Interviewer: The target is a Streptomyces DUF3846 domain-containing protein: MPPITIASSDDHRFALIIQPTGAFRLLAWLPVSTPHHALCCDTARPVDLTTTLTLWIDQDAAAYGEKPNRAAHGLIQLYRPAPLPYVGNVVLTGTPDSDGTAAGLSRPQALALIDLYLDTATVGLMPRPRS

The starting antibody Fv, numbered sequentially along each chain, is: VH: EVQLVQSGAEVKKPGESLKISCKGSGYNVLFYEIGWVRQMPGKGLEWMGMIDMLNSETYYSEKFKVQVTISADKSISTAYLQWSSLKASDTAMYYCARVPGPRSEEGFYWGQGTLVTVSS VL: DIVMTQTPLSLSVTPGQPASISCRSSQSLVDYQGYNRLHWYLQKPGQSPQLLIYEASNRASGVPDRFSGSGSGTDFTLKISRVEAEDVGVYYCMQFLTKTATFGQGTKVEIK

Backbone model:
């Protein structure tokens, strides 16, 4: 029997925030949690990376003078090539359901993303090439 | 180039177990889900489920949820489809496929298929 | 799971004539961003399925312009303006709105 039969709230209670400095943190992802609150912005723009993983960005971050997020860029490029880093903090969640509610990351998903991020993110290093 | 190579054809008897494989290459396997699709002889395509190759989480269609197990060994870029006890009605062609990214203009990249025949 | 229903299940078409295939879903296929998560595939004899139309109305690269898709929400249509011999095969609509895709039953298109 697959372990996701009941998919408890404990299994999907995280978001991953990555700052332009390279600092990262797991956020508690509660039923009231939203990407724009996590980013402290008016409008969060989604970028779906897989069918189960969504990146959120502040679409106005560049206008506020936020810095390019080169640390997150290394991770994001593994999923979809982009010529330029997104600006400001980024937040990773599960892909929203049809009503637009951003799902939390499962614990295995969050841990795997952190491991992958740490493999790609070091100050002053190029992202790993896709193979 | 993107390739998915499946294990060879199987001839089995009812009640036997079976595990078939799908190995991805030519792309970064960890960043795409692998789906499994059944096509019974003379019938249409049926989605069975998929697996996230990074974290091994599975998403089954309701019809297949208790009938098969989807698993992966990411160290060898391989997904698996497994039956604990085959039935004659499991006779079909089974495809694995790389799931396209969201909003992708590309479709699935398909394996060559594994024919499973279950007869007494 | 979302149920996808295709009509007709079989078409026999005189070469050069139009064909139309209908697809209906048990619930809306509009995602949280407003895109219809409905796609059309063709499985030619002896081949794996190939993408024709993505997100209801966009032709995939290399697909001839005689193929067009339309519809939104729960009702979708694939049209072939002039059927050619190489268009023979089974056409599937497929939804991928949720984490569990679903195919329609397929429509077999043959030349008279």
């Amino acid at each position: 029997m697959p372990p996701i039969t009941i998919a408890s709230s404990d299994d999907h209670r995280f978001a991953l925030i990555i700052q332009p400095t390279g600092a990262f943190r797991l956020l508690a992802w509660l039923p009231v949690s939203t990407p724009h609150h996590a980013l402290c912005c008016d409008t969060a723009r989604p970028v779906d990376l897989t069918t189960t993983l969504t990146l959120w960005i502040d679409q106005d971050a560049a206008a506020y003078g936020e810095k390019p997020n080169r640390a997150a860029h290394g991770l994001i490029q593994l999923y979809r090539p982009a010529p330029l880093p997104y600006v400001g903090n980024v937040v990773l969640t599960g892909t929203p359901d049809s009503d637009g509610t951003a799902a939390g990351l499962s614990r295995p998903q969050a841990l795997a993303l952190i491991d992958l991020y740490l493999d790609t993110a070091t100050v002053g290093l190029m992202p790993r090439p896709r193979s | 180039e993107v390739q998915l190579v499946q294990s060879g054809a199987e001839v089995k008897k009812p009640g036997e177990s079976l595990k078939i494989s799908c190995k991805g290459s030519g792309y970064n396997v960890l960043f795409y889900e692998i789906g499994w699709v059944r096509q019974m002889p003379g019938k249409g395509l049926e989605w069975m489920g998929m697996i996230d190759m990074l974290n091994s989480e599975t998403y089954y269609s309701e019809k297949f949820k208790v009938q098969v197990t989807i698993s992966a060994d990411k160290s060898i870029s391989t997904a698996y489809l497994q039956w604990s006890s085959l039935k004659a009605s499991d006779t079909a062609m089974y495809y694995c496929a790389r799931v396209p990214g969201p909003r992708s203009e590309e479709g699935f990249y398909w394996g060559q298929g594994t024919l499973v025949t279950v007869s007494s | 799971d979302i149920v996808m229903t295709q009509t007709p299940l079989s078409l026999s078409v005189t070469p050069g004539q139009p064909a139309s295939i209908s697809c209906r879903s048990s619930q809306s296929l509009v995602d949280y961003q407003g895109y219809n998560r409905l796609h059309w595939y063709l499985q030619k004899p002896g081949q794996s399925p190939q993408l024709l139309i993505y997100e209801a109305s966009n032709r995939a690269s290399g697909v001839p312009d005689r193929f067009s898709g339309s519809g939104s929400g729960t009702d979708f249509t694939l049209k072939i303006s002039r059927v050619e011999a190489e268009d023979v095969g089974v056409y599937y609509c497929m939804q991928f709105l949720t984490k569990t895709a679903t195919f329609g039953q397929g429509t077999k298109v043959e030349i008279k």

Designer: Every structure and outcome here is a computed prediction, untested by experiment.

Interviewer: Tell me what VL Q33N does to affinity for the target.

Designer: It is predicted to lower it sharply. In CDR-L1, glutamine rests against target P46 and hydrogen-bonds to target D48. Asparagine has the same amide but is a methylene shorter, and it only grazes them, so reach probably matters. VH E33 also loses its packing against target T51. The starting design stays as the reference, our best so far.

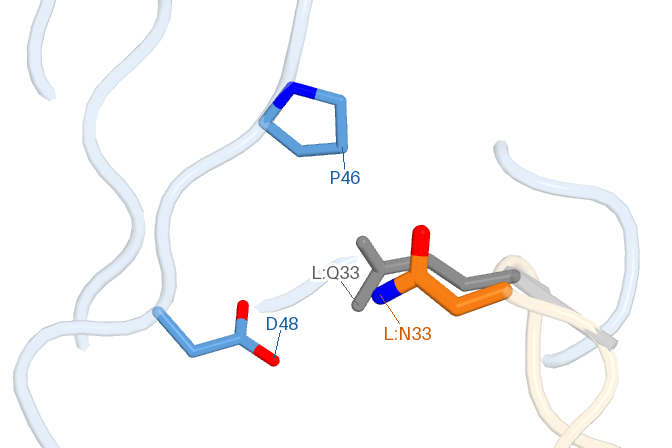
VL Q33N beside target P46 and D48, with the old side chain gray, the new one orange and target residues blue. Only one of the repeated predictions is pictured each time, with dashes for its possible hydrogen bonds; only those that persist from model to model count as bonds in the text.

Interviewer: VH L54H: keep or toss, binding-wise?

Designer: Either; predicted binding is about the same, so leucine stays. This CDR-H2 residue lies against A112 on a target helix. Histidine holds that contact and reaches target L116, while VL R37 gains a salt bridge to target D48. The extra contacts bring no clear benefit.

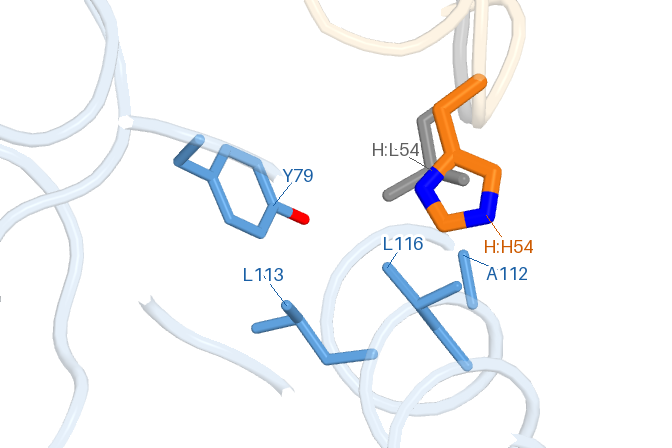
VH L54H with target Y79, A112, L113 and L116.

Interviewer: Categorise VH Y27F: affinity-enhancing, affinity-reducing, or affinity-neutral.

Designer: Affinity-enhancing, as modelled, and it joins the reference. Neither ring makes lasting contact with the target from this CDR-H1 position. Elsewhere, VH E33 gains a hydrogen bond to target T50, and VH L54 meets target L113. Removing the hydroxyl may help indirectly, by changing how the loop settles.

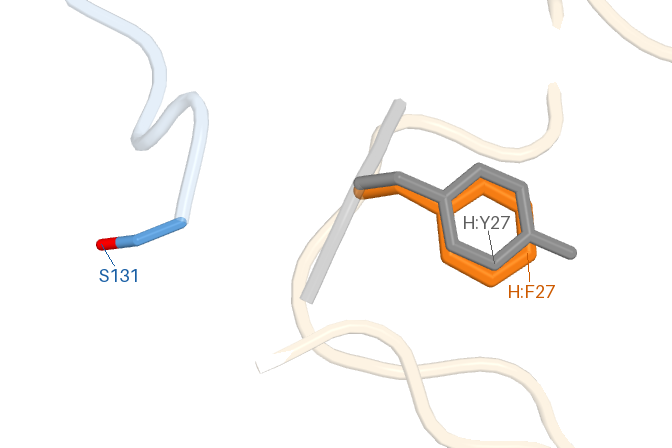
VH Y27F with target S131.

Interviewer: What does VH N28F do to affinity?

Designer: It lowers predicted affinity, so asparagine stays. That CDR-H1 asparagine has no persistent target contact, whereas phenylalanine lies against target P127, R128 and P129. Aromatic rings often pair well with proline, so these contacts don't explain the loss.

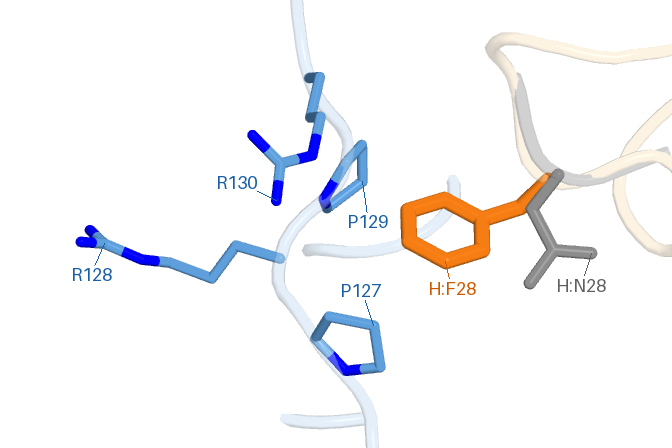
VH N28F with target P127, R128, P129 and R130.

Interviewer: VH N28K: keep or toss?

Designer: Toss; binding is expected to worsen. Lysine adds length and positive charge but, like asparagine, finds no stable partner on the target. With phenylalanine also unfavorable, asparagine may suit the loop's own shape.

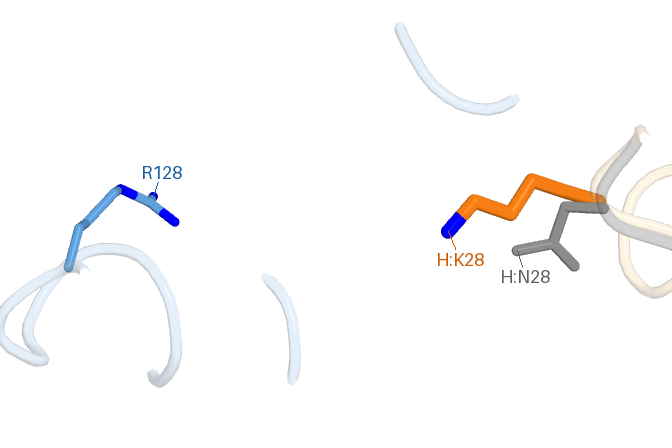
VH N28K with target R128.

Interviewer: Is VH G26Y affinity-enhancing, affinity-reducing, or affinity-neutral?

Designer: Affinity-neutral in the prediction, and the reference keeps glycine. Neither residue engages the target consistently, which suggests this end of CDR-H1 has room for a large ring but gains nothing from it.

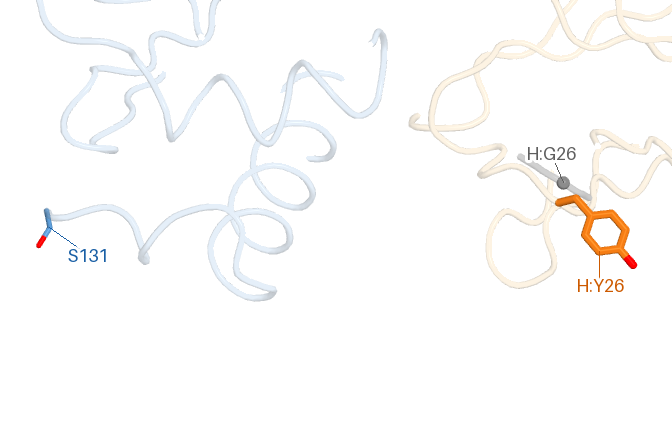
VH G26Y with target S131.

Interviewer: Tell me how VH N55E affects affinity.

Designer: Computed affinity falls steeply, so the change is dropped. In CDR-H2, asparagine fits against the target's helical P108 and Q109; glutamate holds only Q109. VH E57 also loses its hydrogen bond to target S106, and VH E33 its packing against target T51. A longer, negative side chain near VH E57 may unsettle the loop.

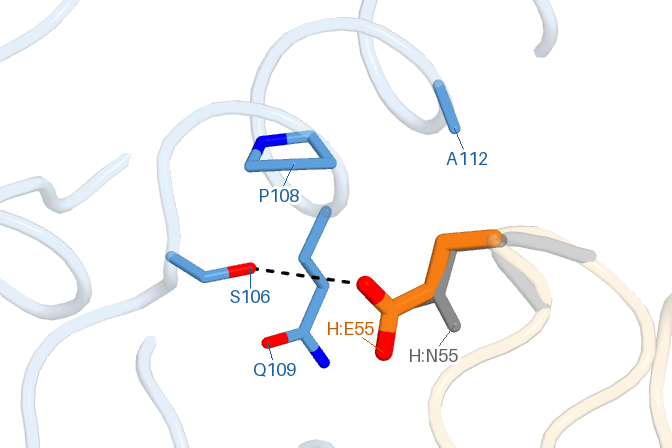
VH N55E with target S106, P108, Q109 and A112.

Interviewer: VH E33H: keep or toss, for binding?

Designer: Keep; predicted binding improves, and the reference now carries VH Y27F+E33H. Glutamate, in CDR-H1, hydrogen-bonds to target T50 and T51, including the T51 backbone, and leans against T51. Histidine instead packs against and hydrogen-bonds to target T52, while VH P102 picks up contact with target T51. A polar ring seems to suit these threonines, which offer both hydroxyl and methyl groups.

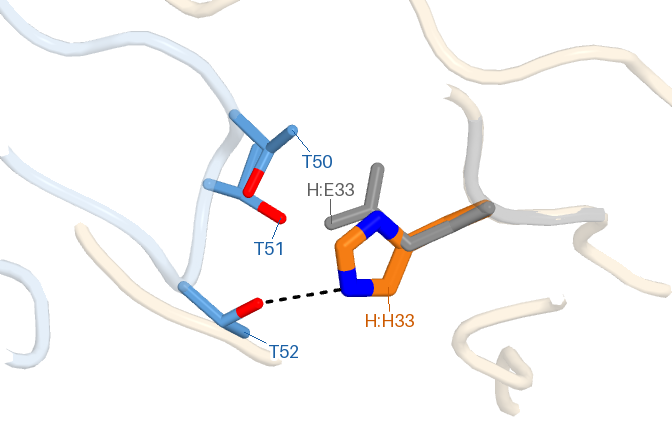
VH E33H with target T50, T51 and T52.

Interviewer: Categorise VH N28D by its effect on affinity.

Designer: Strongly affinity-reducing, by prediction, so the reference stands. Neither residue holds a target contact, yet VH N55 loses target P108 and VH P102 loses target T51. Aspartate is nearly asparagine's size, so bulk alone can't account for this position's sensitivity. Aromatic, positive and negative replacements all fare worse, perhaps because the small neutral amide supports the loop.

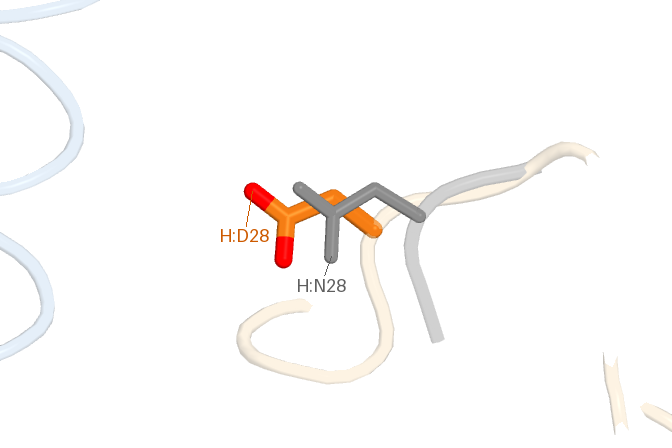
VH N28D, with the old binder laid onto the new pose and no target residue close enough to draw.

Interviewer: Tell me what VH Y59D does to affinity.

Designer: It leaves modelled affinity about unchanged, and tyrosine stays. The CDR-H2 ring sits against target T52, which aspartate hardly reaches. Meanwhile VH L54 gains contact with target L116. Either that compensates, or the ring contributes little.

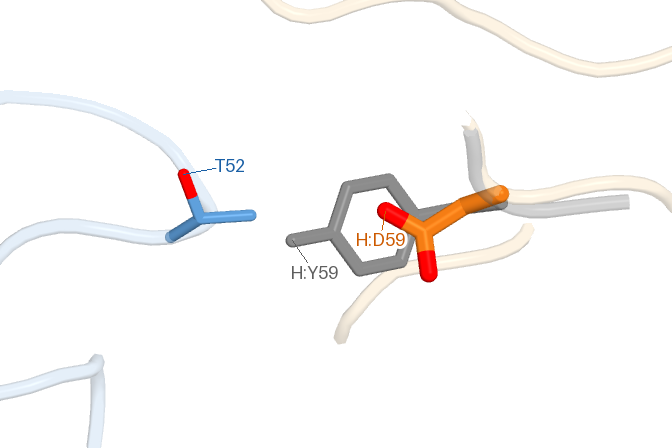
VH Y59D with target T52.

Interviewer: VL T98V: keep or toss?

Designer: Either; expected binding is much the same, so threonine remains. Valine swaps a hydroxyl for a methyl at this CDR-L3 position. Both residues merely brush target T51, so there is probably little to gain or lose.

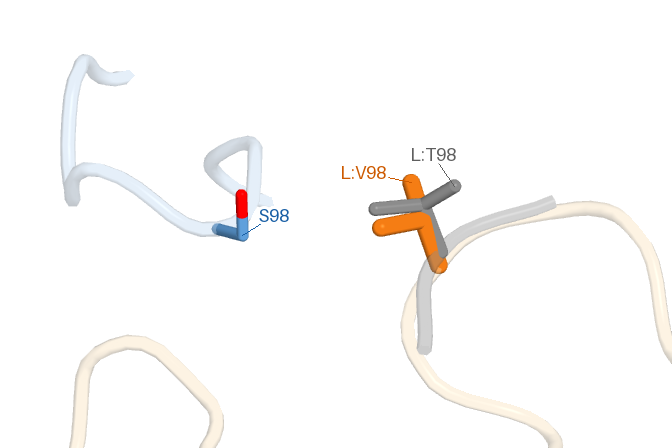
VL T98V with target S98.

Interviewer: Where does VL T98N fall: enhancing, reducing, or neutral?

Designer: Neutral for predicted affinity, leaving the reference as it is. In place of threonine's glancing contact with target T51, asparagine meets D97 in a target loop and hydrogen-bonds to the backbone of target S98. That bond may only repay the cost of giving up water.

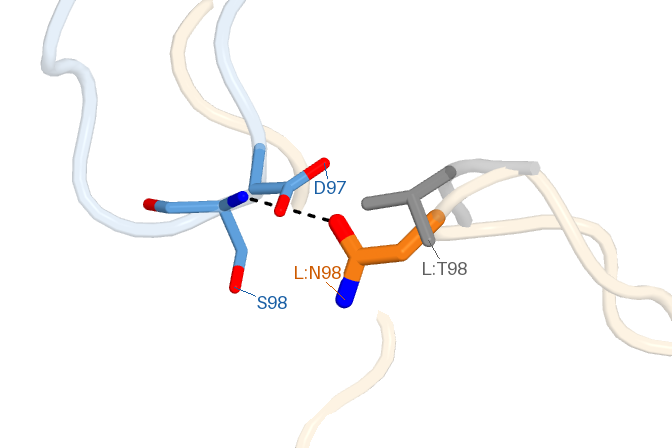
VL T98N with target D97 and S98.

Interviewer: What happens to affinity with VH H33F?

Designer: It drops in the prediction, so histidine stays. Phenylalanine still rests against target T52, but its ring can't supply histidine's hydrogen bond. VH P102 also trades target T51 for target L49. Ring packing alone appears insufficient here.

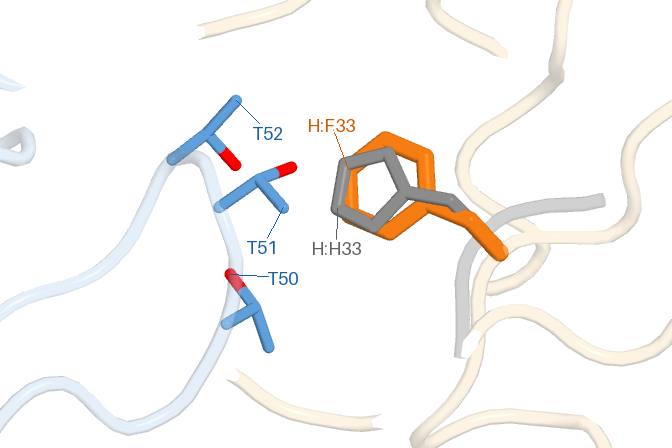
VH H33F with target T50, T51 and T52.

Interviewer: VH H33P: keep or toss, binding-wise?

Designer: Toss; computed binding worsens greatly. Proline gives up both the packing and the hydrogen bond at target T52 and only skims target T51. Its constrained backbone may also distort CDR-H1. New hydrogen bonds from VH D52 to target T52 and from VH E57 to target H12 don't make up the difference.

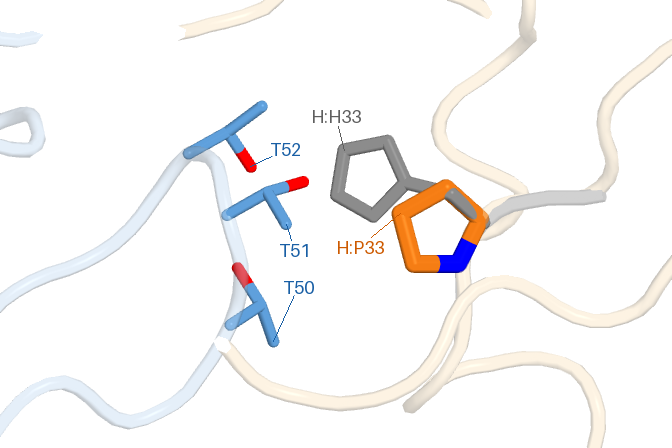
VH H33P with target T50, T51 and T52.

Interviewer: Categorise VH G101K: affinity-enhancing, affinity-reducing, or affinity-neutral.

Designer: This step is predicted to be affinity-enhancing and gives a new reference. Glycine, in CDR-H3, has no sustained target contact, while lysine lightly touches target L49, T50, Y79 and R80. Its neighbor VH P102 gains a backbone hydrogen bond to target R80. Since lysine's own contacts are faint, the benefit may come from replacing flexible glycine and positioning the loop.

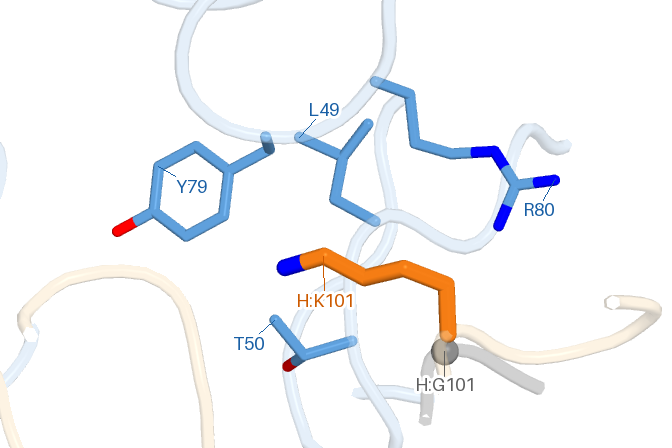
VH G101K with target L49, T50, Y79 and R80.

Interviewer: Tell me what VH H33Q does to affinity.

Designer: It leaves predicted affinity roughly level, so histidine is retained. In this reference, histidine lies against target T50 and T52 and hydrogen-bonds to T52. Glutamine hydrogen-bonds to target T51 and T52. Both therefore make the T52 bond that glutamate, phenylalanine and proline lack, which suggests it matters more than having a ring.

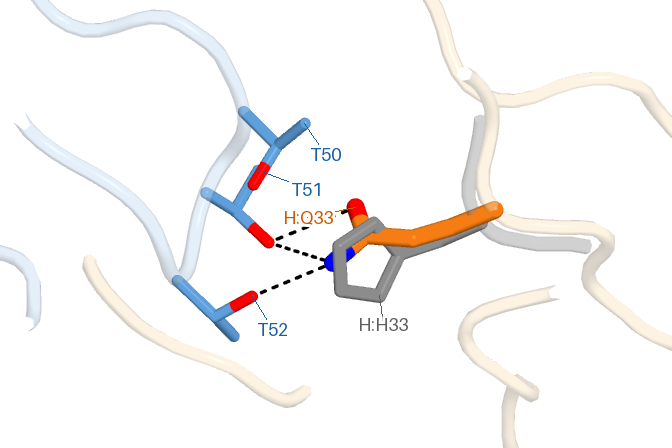
VH H33Q with target T50, T51 and T52.

Interviewer: Which design comes out best overall?

Designer: VH Y27F+E33H+G101K, with VL unchanged. It is predicted to bind far better than the start, and its interface is modelled with confidence. Its sequence is: VH: EVQLVQSGAEVKKPGESLKISCKGSGFNVLFYHIGWVRQMPGKGLEWMGMIDMLNSETYYSEKFKVQVTISADKSISTAYLQWSSLKASDTAMYYCARVPKPRSEEGFYWGQGTLVTVSS VL: DIVMTQTPLSLSVTPGQPASISCRSSQSLVDYQGYNRLHWYLQKPGQSPQLLIYEASNRASGVPDRFSGSGSGTDFTLKISRVEAEDVGVYYCMQFLTKTATFGQGTKVEIK

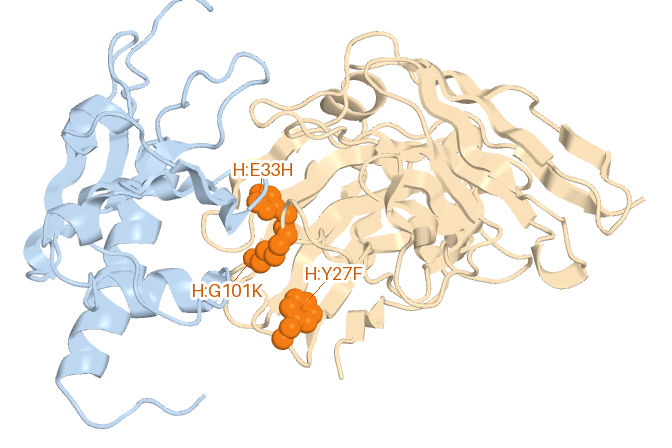
The final complex, with the target pale blue, the binder pale orange and the side chains of VH Y27F+E33H+G101K as orange spheres.

Interviewer: What does this target want from a binder?

Designer: The predictions favor a hold on the target stretch from P46 to T52. VH position 33 does best with a polar side chain that hydrogen-bonds to target T52, either histidine or glutamine. VL Y32 and VL Q33 both cover target P46 and bond to target D48, and glutamine's length appears important. VH P102, VL F96 and VL K99 add packing along this stretch, though they, like VL Y32, are never varied.

On the target's helices, aromatic VH F31 covers L78, Y79 and L116, while VH L54 meets A112 and the small, neutral VH N55 meets Q109. Nearby, VH E57 bonds to target S106. The predictions also favor phenylalanine at VH 27, asparagine at VH 28 and lysine at VH 101, possibly for their effects on loop shape.

They disfavor shortening VL Q33, glutamate at VH 55, phenylalanine or proline at VH 33, and every replacement tried for VH N28. VH positions 26, 54 and 59 and VL 98 tolerate the changes tried, and added contacts alone don't reliably raise predicted affinity.